# Exploring a nanobody interface with a DUF4440 domain-containing protein

The target, a DUF4440 domain-containing protein: MEQQISELEQQRFNYLLNKQYDEFAALCDADLRYVHSSGAIDDLSSYLQKLKSGFYEYQQLDYDINQVIDMQDYVMVTGDFYAQVLVDGQPISLKNRALCIWKKRGDEFKFFMYQGTPFTK

The starting nanobody (VHH): QVQLVESGGGLVQPGGRLRLSCAASGFTFIPLLVQWYRQSPGTERELVAAIYADDGRTDYGDSVKGRFTISRDNAKTTVYLEMNSLKPEDTATYYCSAIGDDRRYWGRGTQVTVSS

Modelled complex:
């Protein structure tokens, strides 16, 4: 379970870093909820639009996973999320205490939720 | 929706001071970055100052460094530009811009004129 989730998280990041946005979308649940550390909320469609238009351009992504908790139909992942991202061309560094949820869909997992809370210094 | 409203512009003598305000309303989230830009007729829009939401880091254009200060109030609803030692070359329309996770937003601008 933990190894499989760790590989999925790495795969999610690789798709974003390599701009493989169709592959990223296929990894996501249709009901994705992405809560940015600013408080802004995307669904799958609006997040993909920002990626494909170049509004977001990820330069570096890291996730120090703390816990992977199997909740039967869902898997909860906690950890520290780090990103270097261009947002409308402006370099932004993100450091978030992050919660991710993966939803079980048959034998697969789909990325279902992200919520990050910023931390500094 | 989302609005950015600039205020505090006006006519001032060289060496004078002004404080511009950018009041944000309609946001349901905290912008990642708030910036001041300026533009004189016949020129390109120029970055003046920036303040980042995460750590409060600031950046300035070379022509204003040491004279202008960007800041944010405790409620994070208003961003200021303190302009000191104003010069005729600072004459421009000053625009507030905010970068949210969704879009870049612009205000309508406020005029600053530095003239003796």
């Amino acid at each position: 379970m933990e190894q499989q989730i760790s590989e999925l998280e790495q795969q999610r990041f690789n798709y974003l870093l390599n701009k493989q946005y169709d592959e990223f979308a296929a990894l996501c649940d249709a009901d994705l909820r992405y809560v940015h550390s600013s408080g802004a909320i995307d669904d799958l469609s609006s997040y993909l639009q920002k990626l494909k238009s170049g509004f977001y351009e990820y330069q570096q992504l890291d996730y120090d996973i703390n816990q992977v908790i199997d909740m039967q139909d869902y898997v909860m992942v906690t950890g520290d999320f780090y990103a270097q991202v261009l947002v409308d061309g402006q370099p932004i560094s993100l450091k978030n205490r992050a919660l991710c949820i993966w939803k079980k869909r048959g034998d697969e997992f789909k990325f279902f939720m992200y919520q990050g809370t910023p931390f500094t210094k | 929706q989302v609005q950015l409203v600039e205020s505090g512009g006006g006519l001032v003598q060289p060496g004078g001071r002004l404080r511009l305000s950018c009041a944000a309303s309609g946001f349901t989230f905290i912008p990642l970055l708030v910036q001041w830009y300026r533009q004189s007729p016949g020129t390109e829009r120029e970055l003046v100052a920036a303040i980042y939401a995460d750590d409060g880091r600031t950046d300035y254009g070379d022509s204003v460094k040491g004279r202008f200060t960007i800041s944010r109030d405790n409620a994070k609803t208003t961003v200021y530009l303190e302009m000191n030692s104003l010069k005729p070359e600072d004459t421009a329309t000053y625009y507030c811009s905010a970068i949210g996770d969704d879009r870049r937003y612009w205000g309508r601008g406020t005029q600053v004129t530095v003239s003796s």

Residues are numbered sequentially along each chain, not by an antibody scheme. All structures and binding outcomes here are computational estimates, and none has been measured.

The starting binder spans two patches of the target. At one, its Phe29 and Ile30 (CDR1) and Asp101 (CDR3) engage target His36, Ser38, Gly39, Ala40, Lys50 and Tyr56. At the other, its Leu32, Leu33 and Gln35 (CDR1), Tyr52 (CDR2), and Ile99 and Arg104 (CDR3) meet target Val87, Asp88, Gln90 and Ile92. Each variant is built from and compared with the parent, the best design so far.

## 1. Phe29 and Arg103

Problem: Is this binder improved by tyrosine in place of Phe29 and glycine in place of Arg103?

Solution: It appears not; predicted binding is about the same, and the parent stays. Phe29 lies against target Ser38, Gly39 and Ala40, and tyrosine keeps the latter two contacts. In CDR3, position 103 only grazes target Phe55 with either residue. Retaining an aromatic ring and trimming a peripheral side chain plausibly disturbs little.

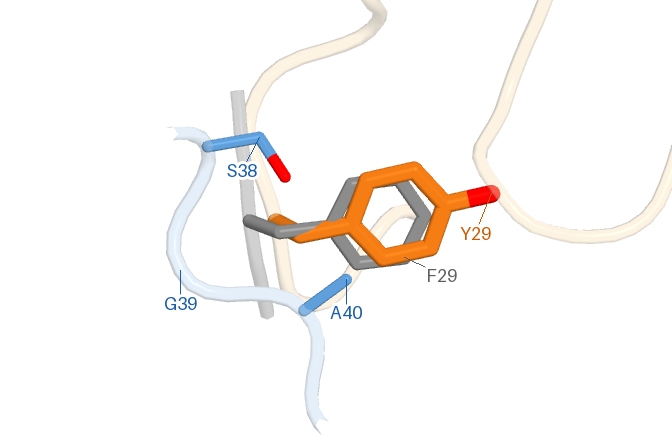
Tyrosine (orange) in place of Phe29 (gray), with target Ser38, Gly39 and Ala40 (blue). The close-ups each come from a single predicted structure, whose polar contacts are dashed; a bond that most other predictions lack is treated as absent in the text.

## 2. Gln35 and Asp102

Problem: Does glutamate in place of Gln35, with tyrosine in place of Asp102, cost us anything in binding?

Solution: Yes, predicted binding weakens, and neither substitution is kept. Gln35 hydrogen-bonds to target Gln90, while Asp102 in CDR3 brushes target Lys50 and Phe55. The variant cannot be placed reliably, so its contacts are unknown. Losing the amide's hydrogen-bond donor may matter, as may exchanging a small acid near lysine for a large ring.

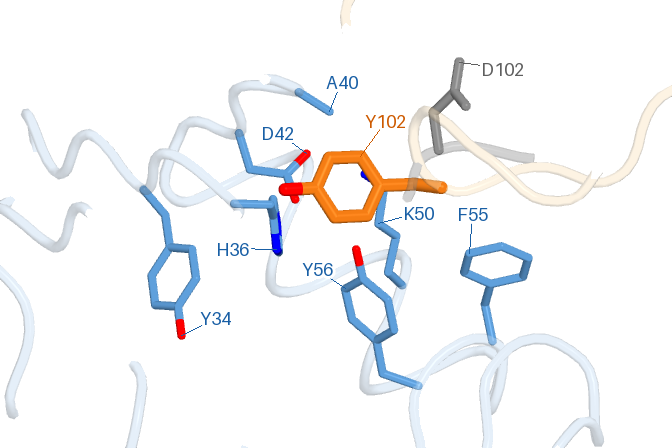
Tyrosine in place of Asp102, overlaid on the parent's pose near target Lys50, Phe55 and Tyr56.

## 3. Ile99

Problem: Is the interaction with the target likely to be reinforced by leucine in place of Ile99?

Solution: Yes, the predicted gain is large, and this variant becomes the parent. Isoleucine in CDR3 rests against target Val87 and Gln90; leucine keeps both and also reaches target Phe55. The two side chains are equal in size, so moving the branch point outward probably gives a better hydrophobic fit.

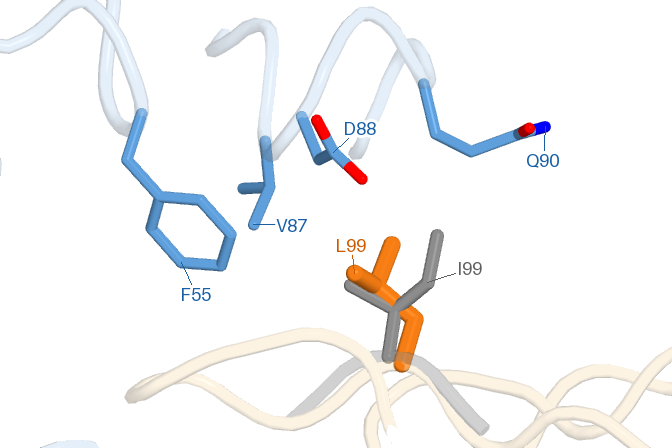
Leucine in place of Ile99, with target Phe55, Val87, Asp88 and Gln90.

## 4. Leu33 and Asp101

Problem: How would you characterise the effect of phenylalanine in place of Leu33 and asparagine in place of Asp101?

Solution: Very unfavourable: predicted binding suffers greatly, and the parent stands. Leu33 leans on target Gln90. Asp101 nestles against target His36 and Ala40, hydrogen-bonds to target Ser38, and makes backbone hydrogen bonds with target Lys50 and Tyr56. No dependable complex emerges for the variant. Asparagine has aspartate's shape without its charge, which could upset this network, but phenylalanine's bulk could also be responsible.

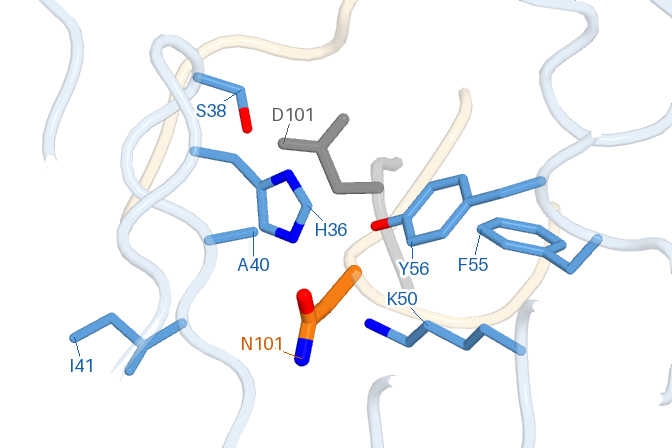
Asparagine in place of Asp101, with target His36, Ser38, Ala40, Lys50 and Tyr56.

## 5. Leu99 and Asp101

Problem: If the parent acquires glutamate in place of Leu99 and isoleucine in place of Asp101, which way does binding move?

Solution: Sharply downward, by prediction, so both are dropped. The variant's contacts are uncertain, but either substitution looks mismatched. Glutamate brings charge where leucine meets the nonpolar target residues Phe55 and Val87, and isoleucine's side chain cannot reproduce aspartate's hydrogen bond to target Ser38.

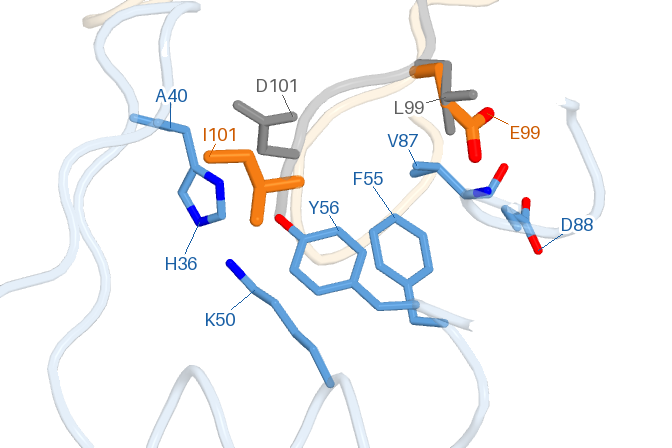
Glutamate in place of Leu99 and isoleucine in place of Asp101, overlaid on the parent's pose near target His36, Phe55 and Val87.

## 6. Leu99 and Asp101

Problem: What is the expected binding outcome of alanine in place of Leu99 and tyrosine in place of Asp101?

Solution: Much diminished binding is expected, and the parent is retained. The variant has no trustworthy position on the target. Alanine is probably too short to bridge target Phe55, Val87 and Gln90, while tyrosine may crowd aspartate's place beside target His36 and Ala40.

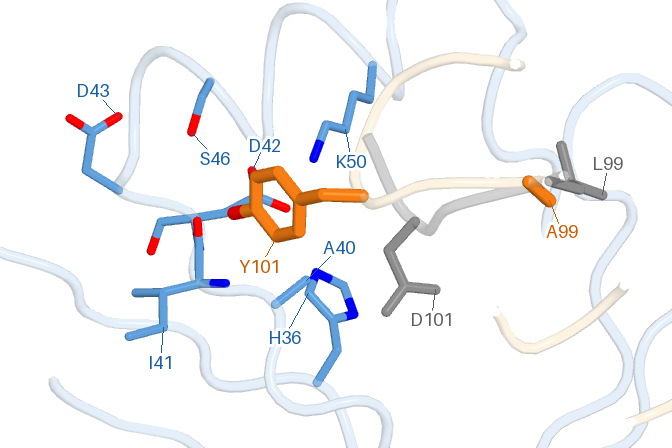
Alanine in place of Leu99 and tyrosine in place of Asp101, overlaid on the parent's pose near target His36, Ala40 and Lys50.

## 7. Gly100

Problem: Is this binder improved by tyrosine in place of Gly100?

Solution: It appears not; modelled binding worsens greatly, and glycine stays. Gly100 only skims target Phe55 and Val87, and the variant's placement is unresolved, so contacts do not explain the loss. Lying between binder Leu99 and Asp101, glycine may allow a CDR3 shape or a close approach that tyrosine prevents.

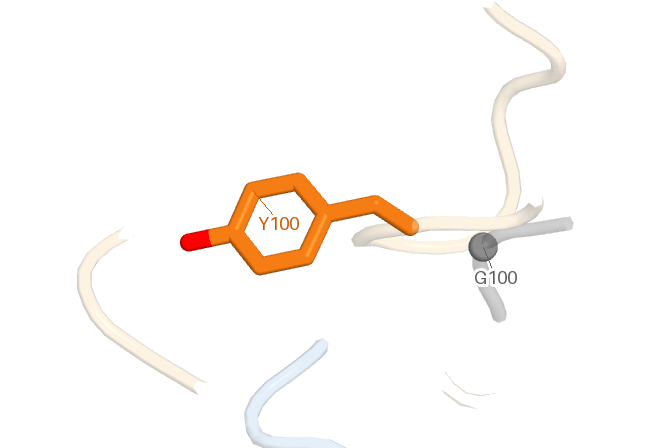
Tyrosine in place of Gly100, with no target residue near enough to be drawn.

## 8. Leu99

Problem: Does asparagine in place of Leu99 cost us anything in binding?

Solution: Yes, the computed cost is large, and leucine stays. Its contacts with target Phe55, Val87 and Gln90 give way to an uncertain arrangement. Asparagine is similarly branched but polar, so this lone substitution suggests that the position needs hydrophobicity as well as shape.

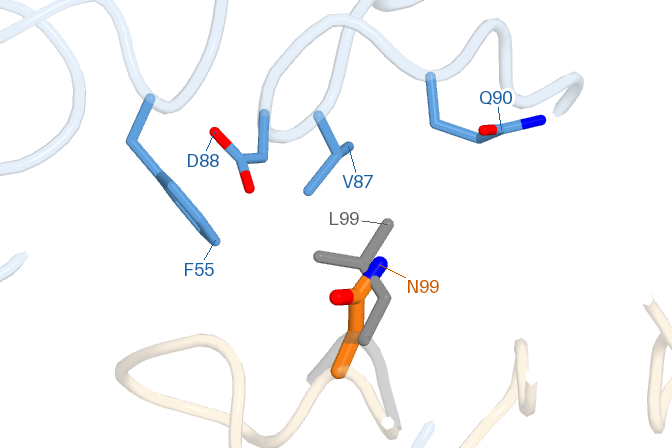
Asparagine in place of Leu99, overlaid on the parent's pose near target Phe55, Val87 and Gln90.

## 9. Leu32 and Asp54

Problem: Is the interaction likely to be reinforced by tyrosine in place of Leu32 and isoleucine in place of Asp54?

Solution: Yes, it is predicted to strengthen, and both pass into the new parent. Tyrosine covers target Val87 and Ile92, as leucine does just before the substitution. In CDR2, Asp54 scarcely reaches target Ser93, whereas isoleucine settles against target Pro118, a suitably nonpolar partner.

Elsewhere, binder Asp101 gains a salt bridge with target Lys50 and trades its backbone hydrogen bond with target Tyr56 for a side-chain one. Binder Arg104 loses its salt bridge with target Asp88. The proline contact may help, but neither substitution can be credited alone.

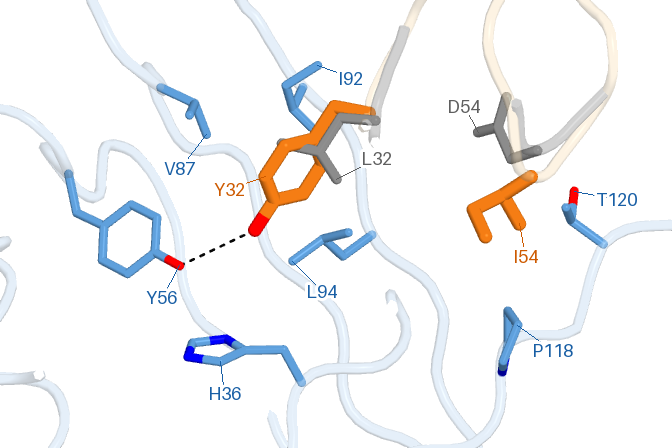
Tyrosine in place of Leu32 and isoleucine in place of Asp54, with target Val87, Ile92 and Pro118.

## 10. Leu33

Problem: How would you characterise the effect of arginine in place of Leu33?

Solution: Strongly unfavourable to predicted binding, so the parent is unchanged. Leucine sits against target Gln90, and with arginine no convincing binding mode is found. A long, charged side chain may be hard to accommodate where binder Gln35 and Leu99 also converge on that glutamine.

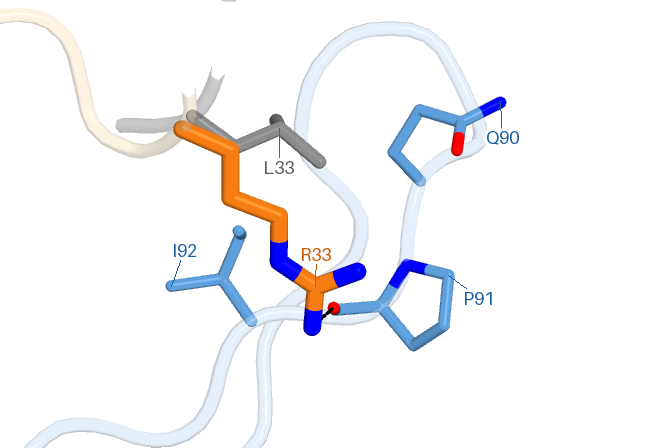
Arginine in place of Leu33, with target Gln90, Pro91 and Ile92.

## 11. Tyr52 and Asp101

Problem: If the parent acquires arginine in place of Tyr52 and tyrosine in place of Asp101, which way does binding move?

Solution: Steeply downward in the prediction, and neither is adopted. In the parent, Tyr52 hydrogen-bonds to target Gln90 and rests on target Ile92; arginine merely brushes target Ser93. Tyrosine at 101 contacts target Ala40 and Lys50 and makes a backbone hydrogen bond with target Tyr56, but lacks aspartate's links to target His36 and Ser38 and its salt bridge.

Binder Leu33 picks up target Ile92, while binder Phe29 loses target Gly39. The polar bonds missing at both substituted positions are a likely cause of the decline.

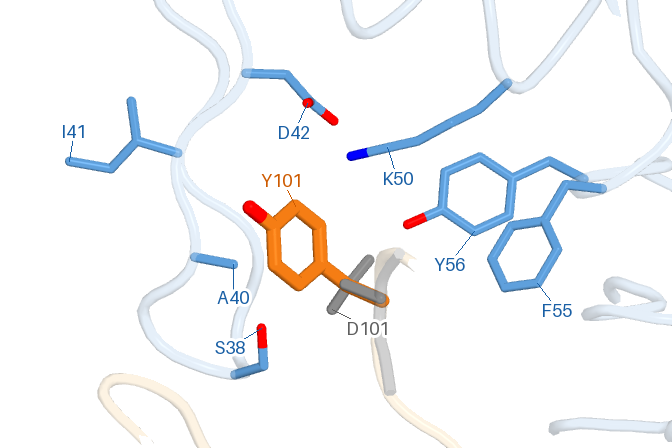
Tyrosine in place of Asp101, with target Ser38, Ala40, Lys50 and Tyr56.

## 12. Leu33 and Asp101

Problem: What is the expected binding outcome of phenylalanine in place of Leu33 and leucine in place of Asp101?

Solution: Far weaker binding is expected, and both are discarded. The modelled complex is too uncertain to read, but leucine cannot supply aspartate's side-chain bonds to target Ser38, Lys50 and Tyr56. Phenylalanine beside target Gln90 again accompanies a substitution at 101, so its own effect remains unknown.

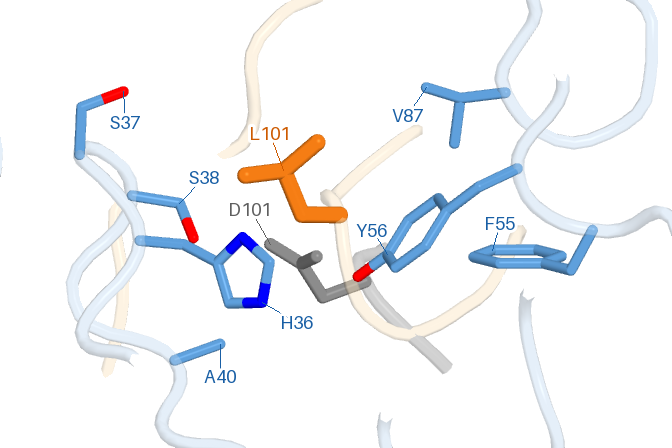
Leucine in place of Asp101, with target His36, Ser38, Ala40 and Tyr56.

## 13. Phe29 and Asp102

Problem: Is this binder improved by leucine in place of Phe29 and isoleucine in place of Asp102?

Solution: It appears not; computed binding is much worse, and the parent stays. No clear docking arrangement emerges. Leucine may cover target Ser38, Gly39 and Ala40 less well than a flat ring does. Asp102 hardly meets target Phe55, but could help CDR3 through its charge or its influence on loop shape.

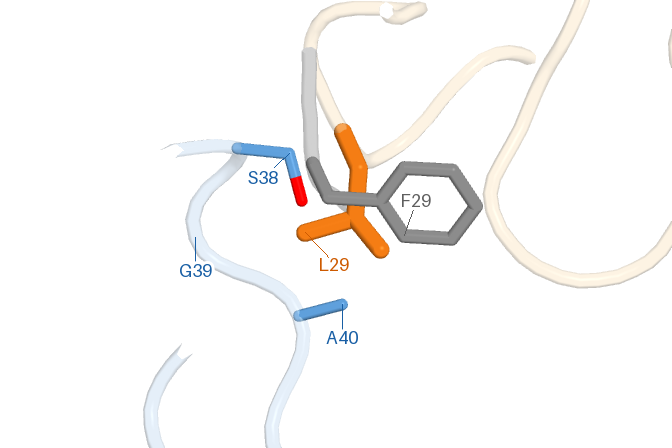
Leucine in place of Phe29, with target Ser38, Gly39 and Ala40.

## 14. Ile30 and Arg103

Problem: Does aspartate in place of Ile30, with isoleucine in place of Arg103, cost us anything in binding?

Solution: Yes, a great deal of predicted binding is lost, and neither is kept. Ile30 hydrogen-bonds to target Ser38 backbone to backbone, and Arg103 only grazes target Phe55; the new contacts cannot be assigned. Aspartate might shift the CDR1 backbone. Glycine at 103 appears tolerated in variant 1, but that does not clear isoleucine.

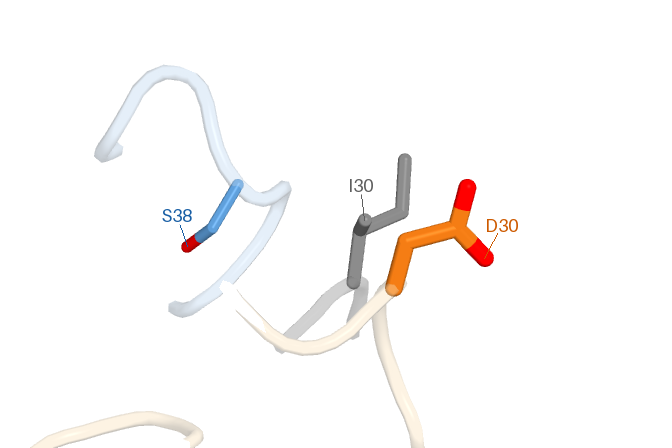
Aspartate in place of Ile30, overlaid on the parent's pose near target Ser38.

## 15. Tyr32 and Arg104

Problem: Is the interaction likely to be reinforced by tryptophan in place of Tyr32 and alanine in place of Arg104?

Solution: No, it is predicted to be severely undermined, and the parent remains. Tyr32 lies on target Val87 and Ile92, while Arg104 now has only marginal contact with target Asp88 and Gln90. The variant lacks a reliable pose. Tryptophan may be too large, though removing arginine's charge could contribute.

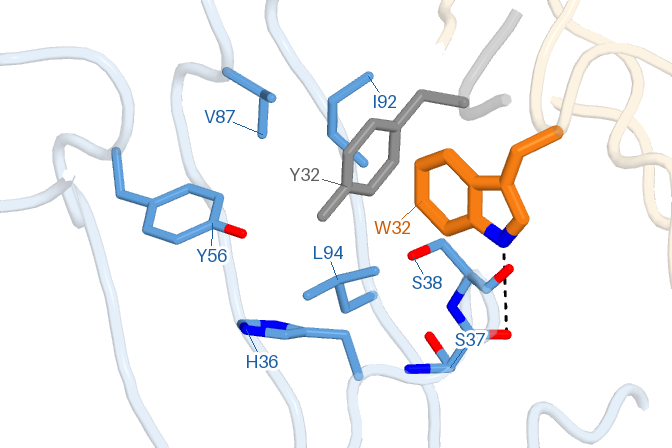
Tryptophan in place of Tyr32, with target His36, Tyr56, Val87 and Ile92.

## 16. Tyr32 and Leu33

Problem: How would you characterise the effect of histidine in place of Tyr32 and valine in place of Leu33?

Solution: Favourable: predicted binding improves, and both are carried forward. Histidine keeps the contacts with target Val87 and Ile92, and valine the one with target Gln90. Binder Asp101 regains its backbone hydrogen bond with target Tyr56 and loses its salt bridge with target Lys50. These contacts do not clearly explain the gain; smaller side chains may let CDR1 seat more comfortably.

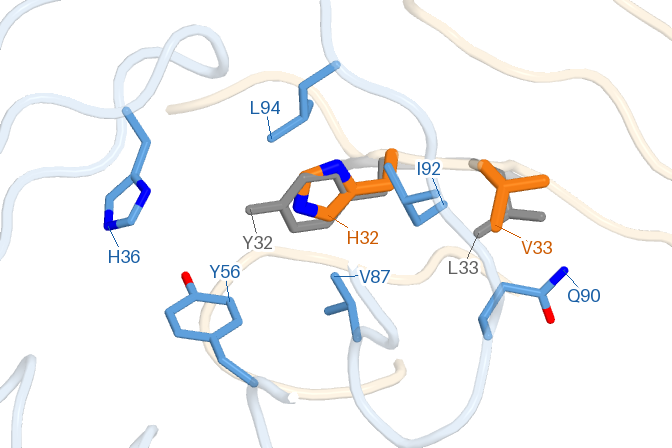
Histidine in place of Tyr32 and valine in place of Leu33, with target Val87, Gln90 and Ile92.

## The best design and what the target wants

The best design overall is variant 16: QVQLVESGGGLVQPGGRLRLSCAASGFTFIPHVVQWYRQSPGTERELVAAIYAIDGRTDYGDSVKGRFTISRDNAKTTVYLEMNSLKPEDTATYYCSALGDDRRYWGRGTQVTVSS

It differs from the start at His32, Val33, Ile54 and Leu99. Its predicted binding is far better, and its interface is modelled with confidence.

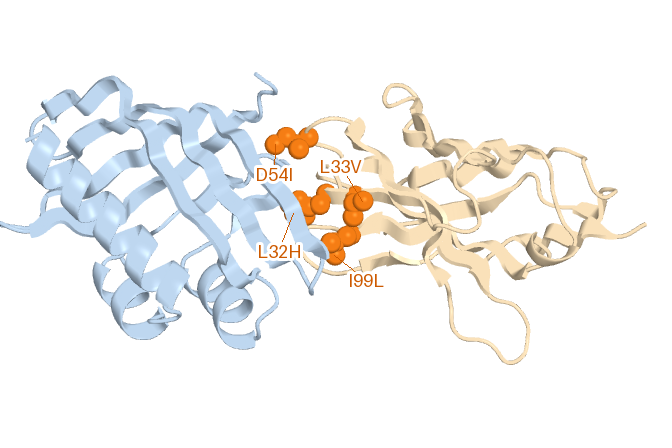
The whole final complex, with the target pale blue, the binder pale orange and side chains that differ from the start as orange spheres.

In CDR3, the predictions favour Leu99, Gly100 and Asp101. Leucine, against target Val87 and Gln90, provides the only gain traced to a single substitution, although its added contact with target Phe55 does not persist in the final model. Aspartate ties together target His36, Ser38, Ala40, Lys50 and Tyr56, apparently without needing a salt bridge. Every variant replacing it fares far worse, though each also carries another substitution.

In CDR1, they favour an aromatic ring at 29 over target Gly39 and Ala40, with the hydrogen bonds from Ile30's backbone to target Ser38 and from Gln35 to target Gln90 preserved. The compact pair His32 and Val33 does best among those tried. In CDR2, the favoured design keeps Tyr52 at target Gln90 and Ile92 and sets hydrophobic Ile54 against target Pro118.

The predictions argue most directly against polar asparagine at binder position 99, bulky tyrosine at 100 and charged arginine at 33. Paired substitutions also cast doubt on aspartate at 30, tryptophan at 32 and arginine at 52.